Scientist: The target is protein S100 from Phyllostomidae: MLTELESALTNFVTVYHKYSLEKGNAHALYRNDFKKMIEAECPQYMKKKSADAWFRELDINSDKAINFEEFLILVIKMGVLAHKESHK

The starting antibody Fv is: VH: QVQLQQSGPEDVKPGASVKISCKASGYSLSTNPFNINWVKQSPGKGLEWLAHIYSGGNTYYNPSLKSRATLTVDKSSSTVYLELRSLTSEDSSVYYCARGGLGGSISGMDYWGQGTTVTVSS VL: DIVMTQTPSSLPVSLGDQASISCRSSQSLSFDDEPSELEWYLQKPGQSPKLLIYKASNRFSGVPDRFSGSGSGTDFTLKISRVEAEDLGIYYCFQDYDEPSTFGAGTKLELK

A model of the two together, with the target as the first chain:
């Protein structure tokens, strides 16, 4: 039985894998797939930046794809926004 | 098992509006991310992509619609609606709804409705 | 808008022939080295379109392996290794890279 936090972490992995493509032994979340993920998974209040702006900000190693670590940075930034929204 | 069922044919006069429904079954729009697209096919002509609506609420309308269209979703009934206003004879076509891919290894419009024929006649 | 140019507009074949359909886009359908956002659809008479190929080269579930897609950037090809009667109809390429998404004008695959 998973705790709530364990379930949340599992869901982050599941979402990343849903939209990313396999690249060797890892995954890559390319620009168009990233845009679709933002459009499909995120509510409007989390979309203060365009998908392209988010993609550029998160592609820290500049390889034109988002790895899982970079995806988790997005989760952190969106989590802060969701927390603020919960107090409105 | 995913199916998209569209509303029946419409025969209307110029200047009227129509509202076409697209009901998803085997796939709940209230519990799943989605991307629903609309495609037009005029008699004897090819396909034209019109618009999409994502589960996050974002829409995009082809400029060819000249701001005469509106997409809405009733998530509880898993139904998407396309409203077309100020119809002319050039709007006489078959209109399809289609489920678009969400990206990754599953892409493309994999399930299509049966089409709704709209006839605009004076 | 990204313009999709299909050639030929009509492709007469005999059953068993190999068929090749070209699609060119007015700009690249990929960002850097990612897969191209190019899809192929078949519409048979009286039916809704059906997805054949996505991301330029991936066959959709249930599509026979005689269909293959190839290409990248701006030039794409759909090949049918041995045309069967069920393959006749109109083929469309489609880009899902930039809004508005656009179809090619179609290629009618028909018997000689």
């Amino acid at each position: 039985m998973l705790t709530e936090l364990e379930s949340a972490l599992t869901n982050f992995v599941t979402v990343y894998h849903k939209y990313s493509l396999e690249k060797g032994n890892a995954h890559a979340l390319y620009r168009n797939d990233f845009k679709k993920m933002i459009e499909a998974e995120c509510p409007q209040y989390m979309k203060k930046k365009s998908a392209d702006a988010w993609f550029r900000e998160l592609d820290i190693n500049s390889d034109k794809a988002i790895n899982f670590e970079e995806f988790l940075i997005l989760v952190i930034k969106m989590g802060v926004l969701a927390h603020k929204e919960s107090h409105k | 098992q995913v199916q998209l069922q569209q509303s029946g044919p419409e025969d209307v006069k110029p200047g009227a509006s129509v509202k076409i429904s697209c009901k998803a079954s085997g796939y709940s729009l209230s519990t799943n991310p989605f991307n629903i697209n609309w495609v037009k096919q005029s008699p004897g002509k090819g396909l034209e992509w019109l618009a999409h609506i994502y589960s996050g609420g974002n829409t995009y309308y082809n400029p060819s619609l000249k701001s005469r269209a509106t997409l809405t979703v009733d998530k509880s009934s898993s139904t998407v609606y396309l409203e077309l206003r100020s119809l002319t004879s050039e709007d006489s076509s078959v209109y399809y709804c289609a489920r678009g891919g969400l990206g990754g290894s599953i892409s493309g419009m994999d399930y299509w409705g049966q089409g709704t024929t709209v006839t605009v006649s004076s | 808008d990204i313009v999709m140019t299909q050639t030929p507009s009509s492709l007469p074949v005999s059953l068993g022939d190999q068929a090749s359909i070209s699609c060119r886009s007015s700009q690249s359908l990929s960002f850097d080295d990612e897969p191209s956002e190019l899809e192929w659809y078949l519409q048979k008479p009286g039916q809704s379109p059906k997805l054949l190929i996505y991301k330029a080269s991936n066959r959709f579930s249930g599509v026979p392996d005689r269909f293959s897609g190839s290409g990248s950037g701006t030039d794409f090809t759909l090949k049918i290794s041995r045309v069967e009667a069920e393959d006749l109809g109109i083929y469309y390429c489609f880009q899902d890279y930039d809004e508005p998404s656009t179809f090619g004008a179609g290629t009618k695959l028909e018997l000689k």

How does it sit on the target?

Colleague: It has no reliably predicted placement. All structures and rankings here come from computation, not from measured affinities. HC and LC mark the antibody's heavy and light chains, each numbered sequentially.

Scientist: What does LC F31->E do in CDR-L1?

Colleague: Without a settled pose, the phenylalanine has no contacts to describe. The mutant ranks better and becomes the template for further swaps. The glutamate forms a salt bridge with target R31, so complementary charge may help position the loop.

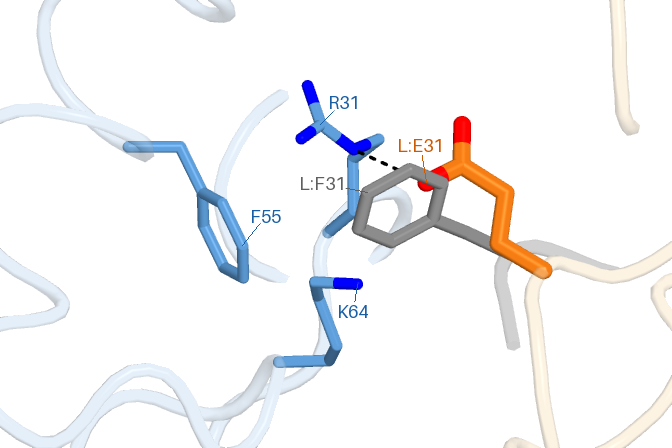
LC F31->E is shown with the old side chain gray, the new one orange, and target R31, F55 and K64 blue. Throughout, dashed lines are the polar contacts of just the one model drawn; the text goes by what most predictions agree on, which may be fewer bonds.

Scientist: And HC I106->L, in CDR-H3?

Colleague: The isoleucine makes no consistent contact. Leucine ranks better and is kept. It rests against target K18, perhaps because its different branching suits the lysine's hydrocarbon stem.

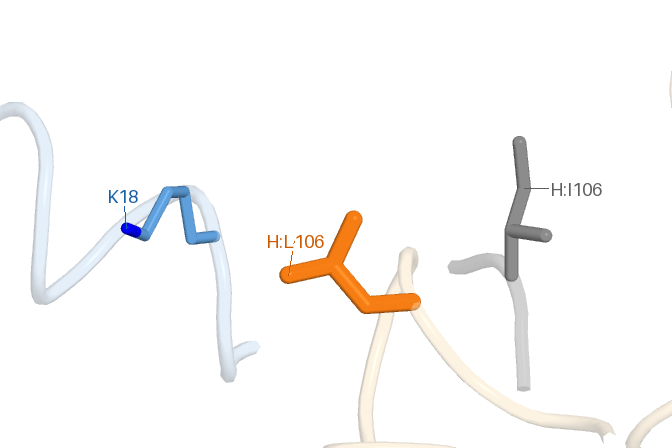
HC I106->L is shown with target K18.

Scientist: What about LC D96->F, in CDR-L3?

Colleague: The aspartate pairs with target K36, and its backbone hydrogen-bonds to target N32. The ranking is about level, so the template stays. Phenylalanine lies against K36, while LC E37 gains a salt bridge to that lysine, possibly offsetting the lost one.

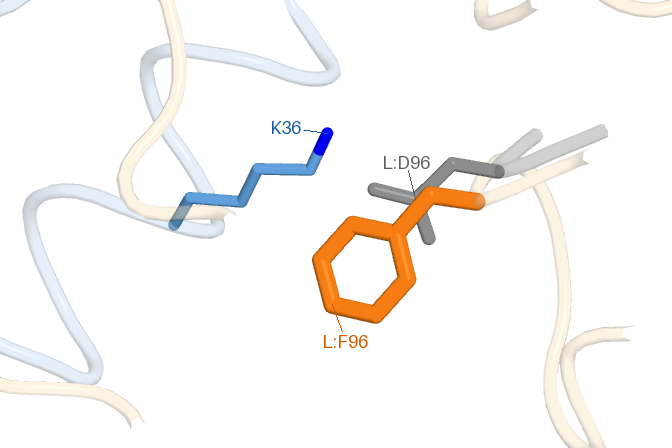
LC D96->F is shown with target K36.

Scientist: How does HC L102->F fare in CDR-H3?

Colleague: The leucine sits against target Y19. This mutant ranks far worse and is dropped. No dependable pose remains to explain why, though a rigid ring may not fit where leucine does.

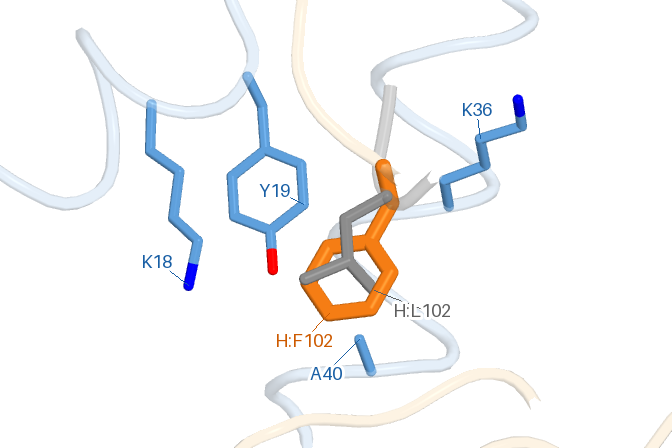
HC L102->F is shown with target K18, Y19, K36 and A40.

Scientist: And LC K55->F, in CDR-L2?

Colleague: The lysine touches target L21 and forms a salt bridge with target D33. Phenylalanine ranks worse, so lysine stays. The ring keeps the L21 contact but cannot pair with D33. That loss probably outweighs new links from HC N58 to target K47 and LC E37 to target K36.

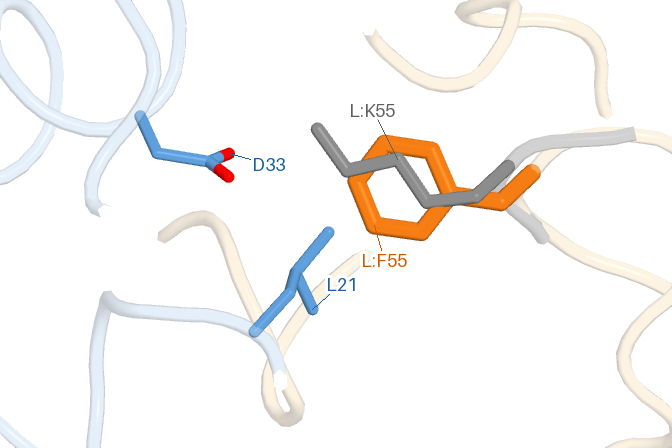
LC K55->F is shown with target L21 and D33.

Scientist: What happens with HC L102->E?

Colleague: This again replaces the leucine against target Y19. It ranks far worse and is discarded, with no trustworthy pose. Taken with the phenylalanine result, it suggests that both nonpolar character and shape matter here.

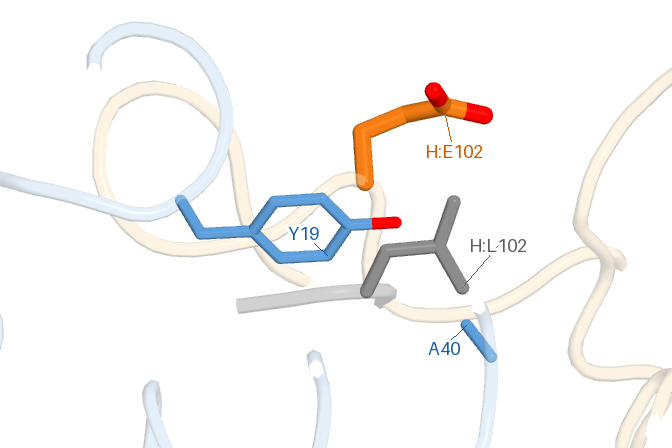
HC L102->E is overlaid on the template's pose, with target Y19 and A40.

Scientist: Suppose HC G56->Y, HC G57->L and LC E34->D come together?

Colleague: In CDR-H2, the G56 backbone hydrogen-bonds to target K47 and the backbone of target E39, while G57 grazes K47. LC E34, in CDR-L1, leans on target Y30. The combination ranks worse and is set aside. The tyrosine trades those bonds for packing against target E41, C42 and P43, plus a backbone bond to target Q44. The leucine finds no lasting partner, and the aspartate retains Y30. Elsewhere, some packing on target E39 and L21 disappears, but no single swap can be blamed.

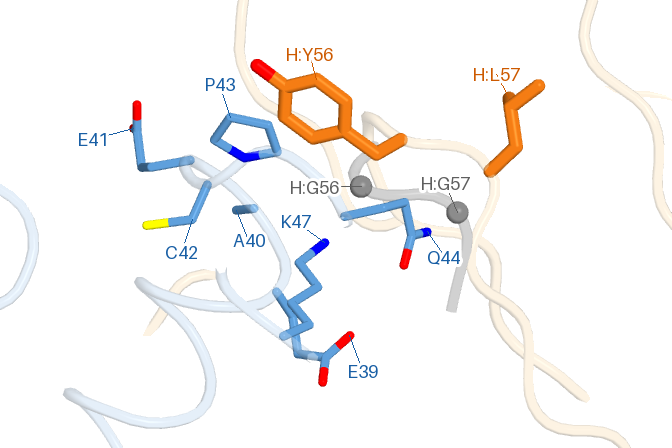
HC G56->Y and HC G57->L are shown with target E39 through Q44 and K47.

Scientist: How about HC G56->Y with HC G100->D and LC E99->D?

Colleague: G56 has those same backbone bonds, while neither G100 in CDR-H3 nor E99 in CDR-L3 steadily engages the target. This mutant ranks better, and all three swaps enter the template. The tyrosine covers target A40 through P43, HC D100 forms a salt bridge with target K36, and LC D99 remains unengaged. HC L106 loses its contact with target K18. The added charge pair plausibly helps, but it isn't isolated, and the tyrosine appears in both a worse and a better combination.

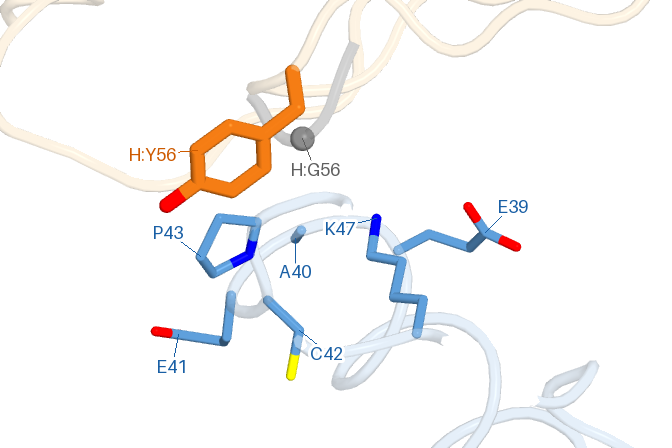
HC G56->Y is shown with target E39 through P43 and K47.

Scientist: What does HC N35->L do in CDR-H1?

Colleague: The asparagine has no regular partner on the target. With leucine the design ranks better, so it carries forward. Both HC L35 and HC Y54 now press against target K36, probably sheltering its hydrocarbon stem while acidic residues meet its charged tip.

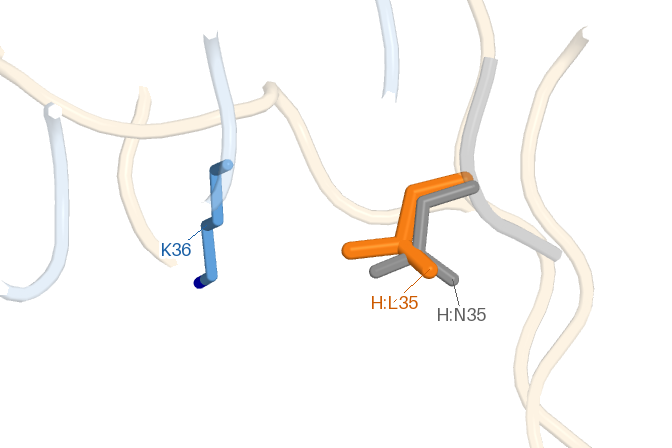
HC N35->L is shown with target K36.

Scientist: And LC Y97->N, in CDR-L3?

Colleague: The tyrosine only brushes target R31 and N32. The ranking is essentially unchanged, and the swap isn't adopted. Asparagine hydrogen-bonds to R31, but HC Y54 loses contact with target K36, so the effects may cancel.

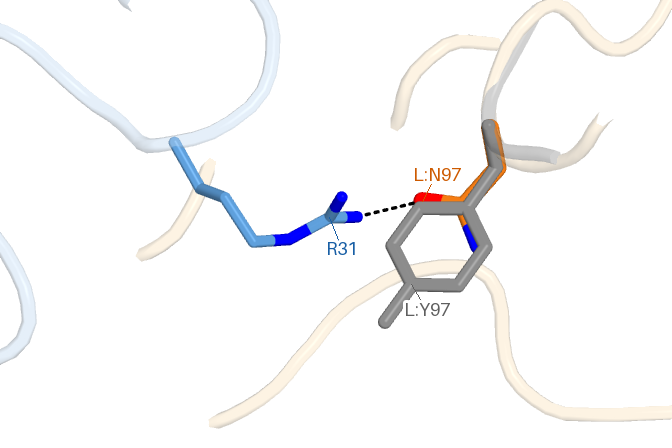
LC Y97->N is shown with target R31.

Scientist: What if LC Y97->N accompanies HC N58->R and LC P100->V?

Colleague: LC Y97 has the same glancing contacts. N58, in CDR-H2, hydrogen-bonds to the side chain and backbone of target E39, and P100, in CDR-L3, has no stable contact. Together the swaps rank better and give the new template. The arginine lies along E39 and forms a salt bridge with it, the LC N97 backbone bonds to target R31, and the valine finds no steady partner. The HC G104 backbone switches from target D33 to the backbone of target K18. Since Y97->N alone is neutral, the arginine is a plausible contributor, though its share can't be separated.

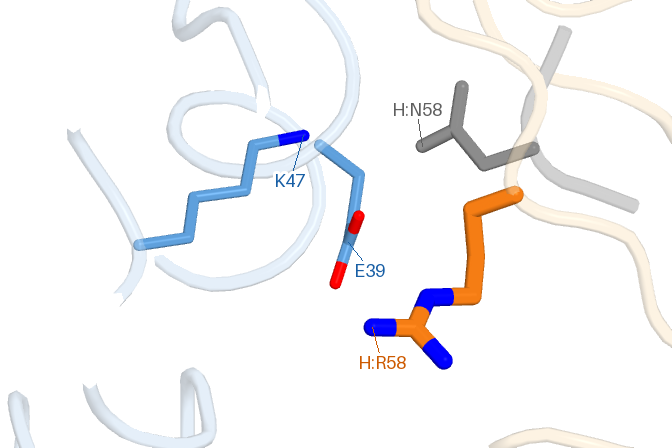
HC N58->R is shown with target E39 and K47.

Scientist: How does HC Y54->Q fare in CDR-H2?

Colleague: The tyrosine lies across target K36, E39 and A40. Glutamine ranks far worse and is rejected. Its pose is too uncertain to read, but a flexible amide probably cannot replace the ring's broad packing surface.

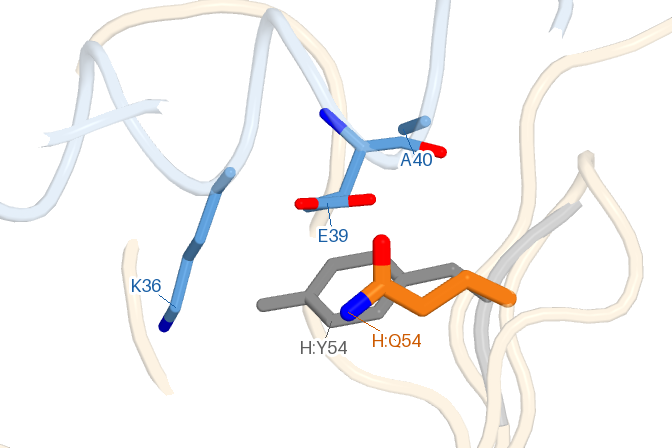
HC Y54->Q is overlaid on the template's pose, with target K36, E39 and A40.

Scientist: And HC D100->E, HC L102->K and HC G104->Y, all in CDR-H3?

Colleague: D100 pairs with target K36, L102 nestles against target Y19, K36 and A40, and G104 bonds backbone to backbone with target K18. The mutant ranks far worse, leaving the template as it is. Glutamate preserves the salt bridge, but the new lysine rests on K18 instead of leucine's partners, and the tyrosine only skims K18 and Y19. The lost packing and backbone bond are likely causes, though their effects are entangled.

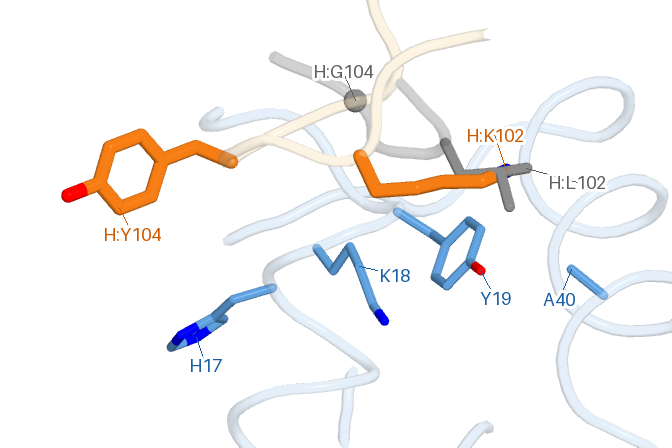
HC L102->K and HC G104->Y are shown with target H17, K18, Y19 and A40, with the template overlaid on the mutant's pose.

Scientist: What about HC G104->W alone?

Colleague: The glycine supplies that backbone bond to target K18. Tryptophan ranks far worse and isn't kept. No credible pose emerges, but such a close backbone approach may leave no room for a bulky side chain, which would also fit the tyrosine mutant.

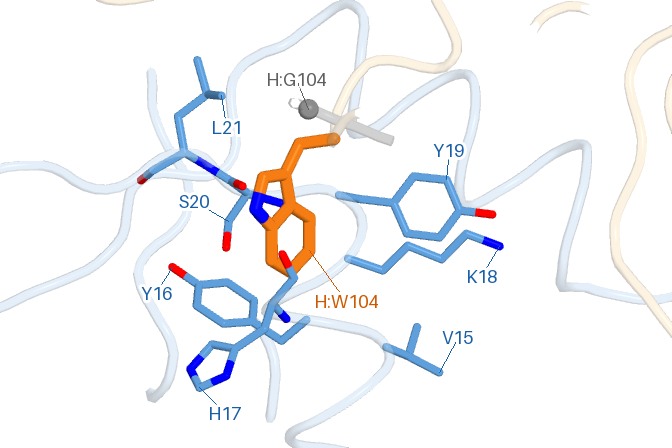
HC G104->W is overlaid on the template's pose, with target V15 through L21.

Scientist: What happens with HC Y56->G, LC E31->F and LC N97->Y?

Colleague: In the template, Y56 covers target A40 through P43, E31 now pairs with target K64, and the N97 backbone bonds to target R31. Restoring these starting residues ranks far worse, so the template stands. Glycine regains its backbone bonds to target E39 and K47, phenylalanine rests against R31 and K64, and tyrosine scarcely reaches the target. HC G104 also loses its bond to target K18. Losing both aromatic packing and a charge pair may explain the drop, but the swaps can only be judged together.

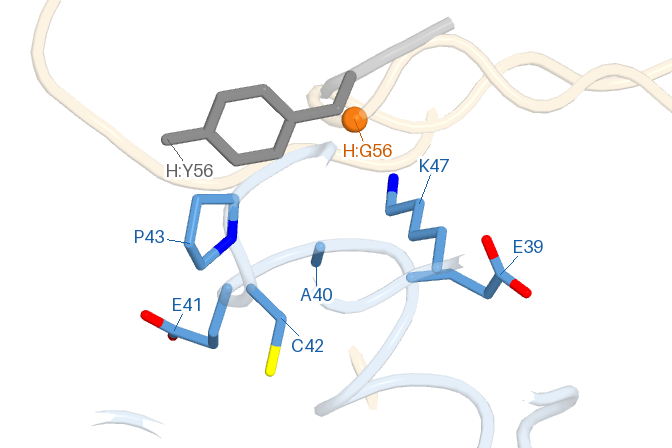
HC Y56->G is shown with target E39 through P43 and K47.

Scientist: Which design is best overall?

Colleague: The one carrying HC N35->L, G56->Y, N58->R, G100->D and I106->L, with LC F31->E, Y97->N, E99->D and P100->V. It ranks far better than the start and has a confidently predicted interface.

Its sequence is: VH: QVQLQQSGPEDVKPGASVKISCKASGYSLSTNPFLINWVKQSPGKGLEWLAHIYSYGRTYYNPSLKSRATLTVDKSSSTVYLELRSLTSEDSSVYYCARDGLGGSLSGMDYWGQGTTVTVSS VL: DIVMTQTPSSLPVSLGDQASISCRSSQSLSEDDEPSELEWYLQKPGQSPKLLIYKASNRFSGVPDRFSGSGSGTDFTLKISRVEAEDLGIYYCFQDNDDVSTFGAGTKLELK

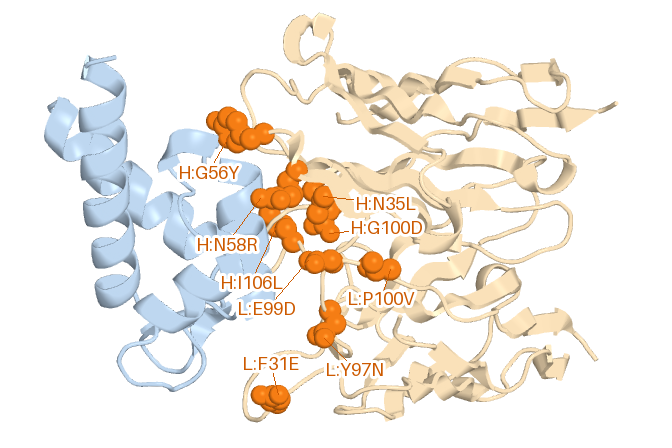
The whole final complex shows the target pale blue, the binder pale orange, and side chains that differ from the start as orange spheres.

Scientist: So what does this target want from a binder?

Colleague: The predictions favor surrounding target K36 with acids at HC 100 and LC 96, and with packing from HC L35, Y54 and L102. Along target E39 through P43, they favor tyrosines at HC 54 and 56 and arginine at HC 58, though support for the latter two positions comes only from combined swaps.

The light chain mainly matches charges in the model. LC E31 and D32 meet target K64, LC D33 meets target K23, and LC D98 and D99 meet target K35, with D98 also reaching target R31. A lysine at LC 55 complements target D33.

The predictions also favor keeping leucine at HC 102 and glycine at HC 104. They argue against a ring or a charge at HC 102, bulk at HC 104, glutamine in place of the HC 54 ring, and trading the LC 55 salt bridge for nonpolar contact alone.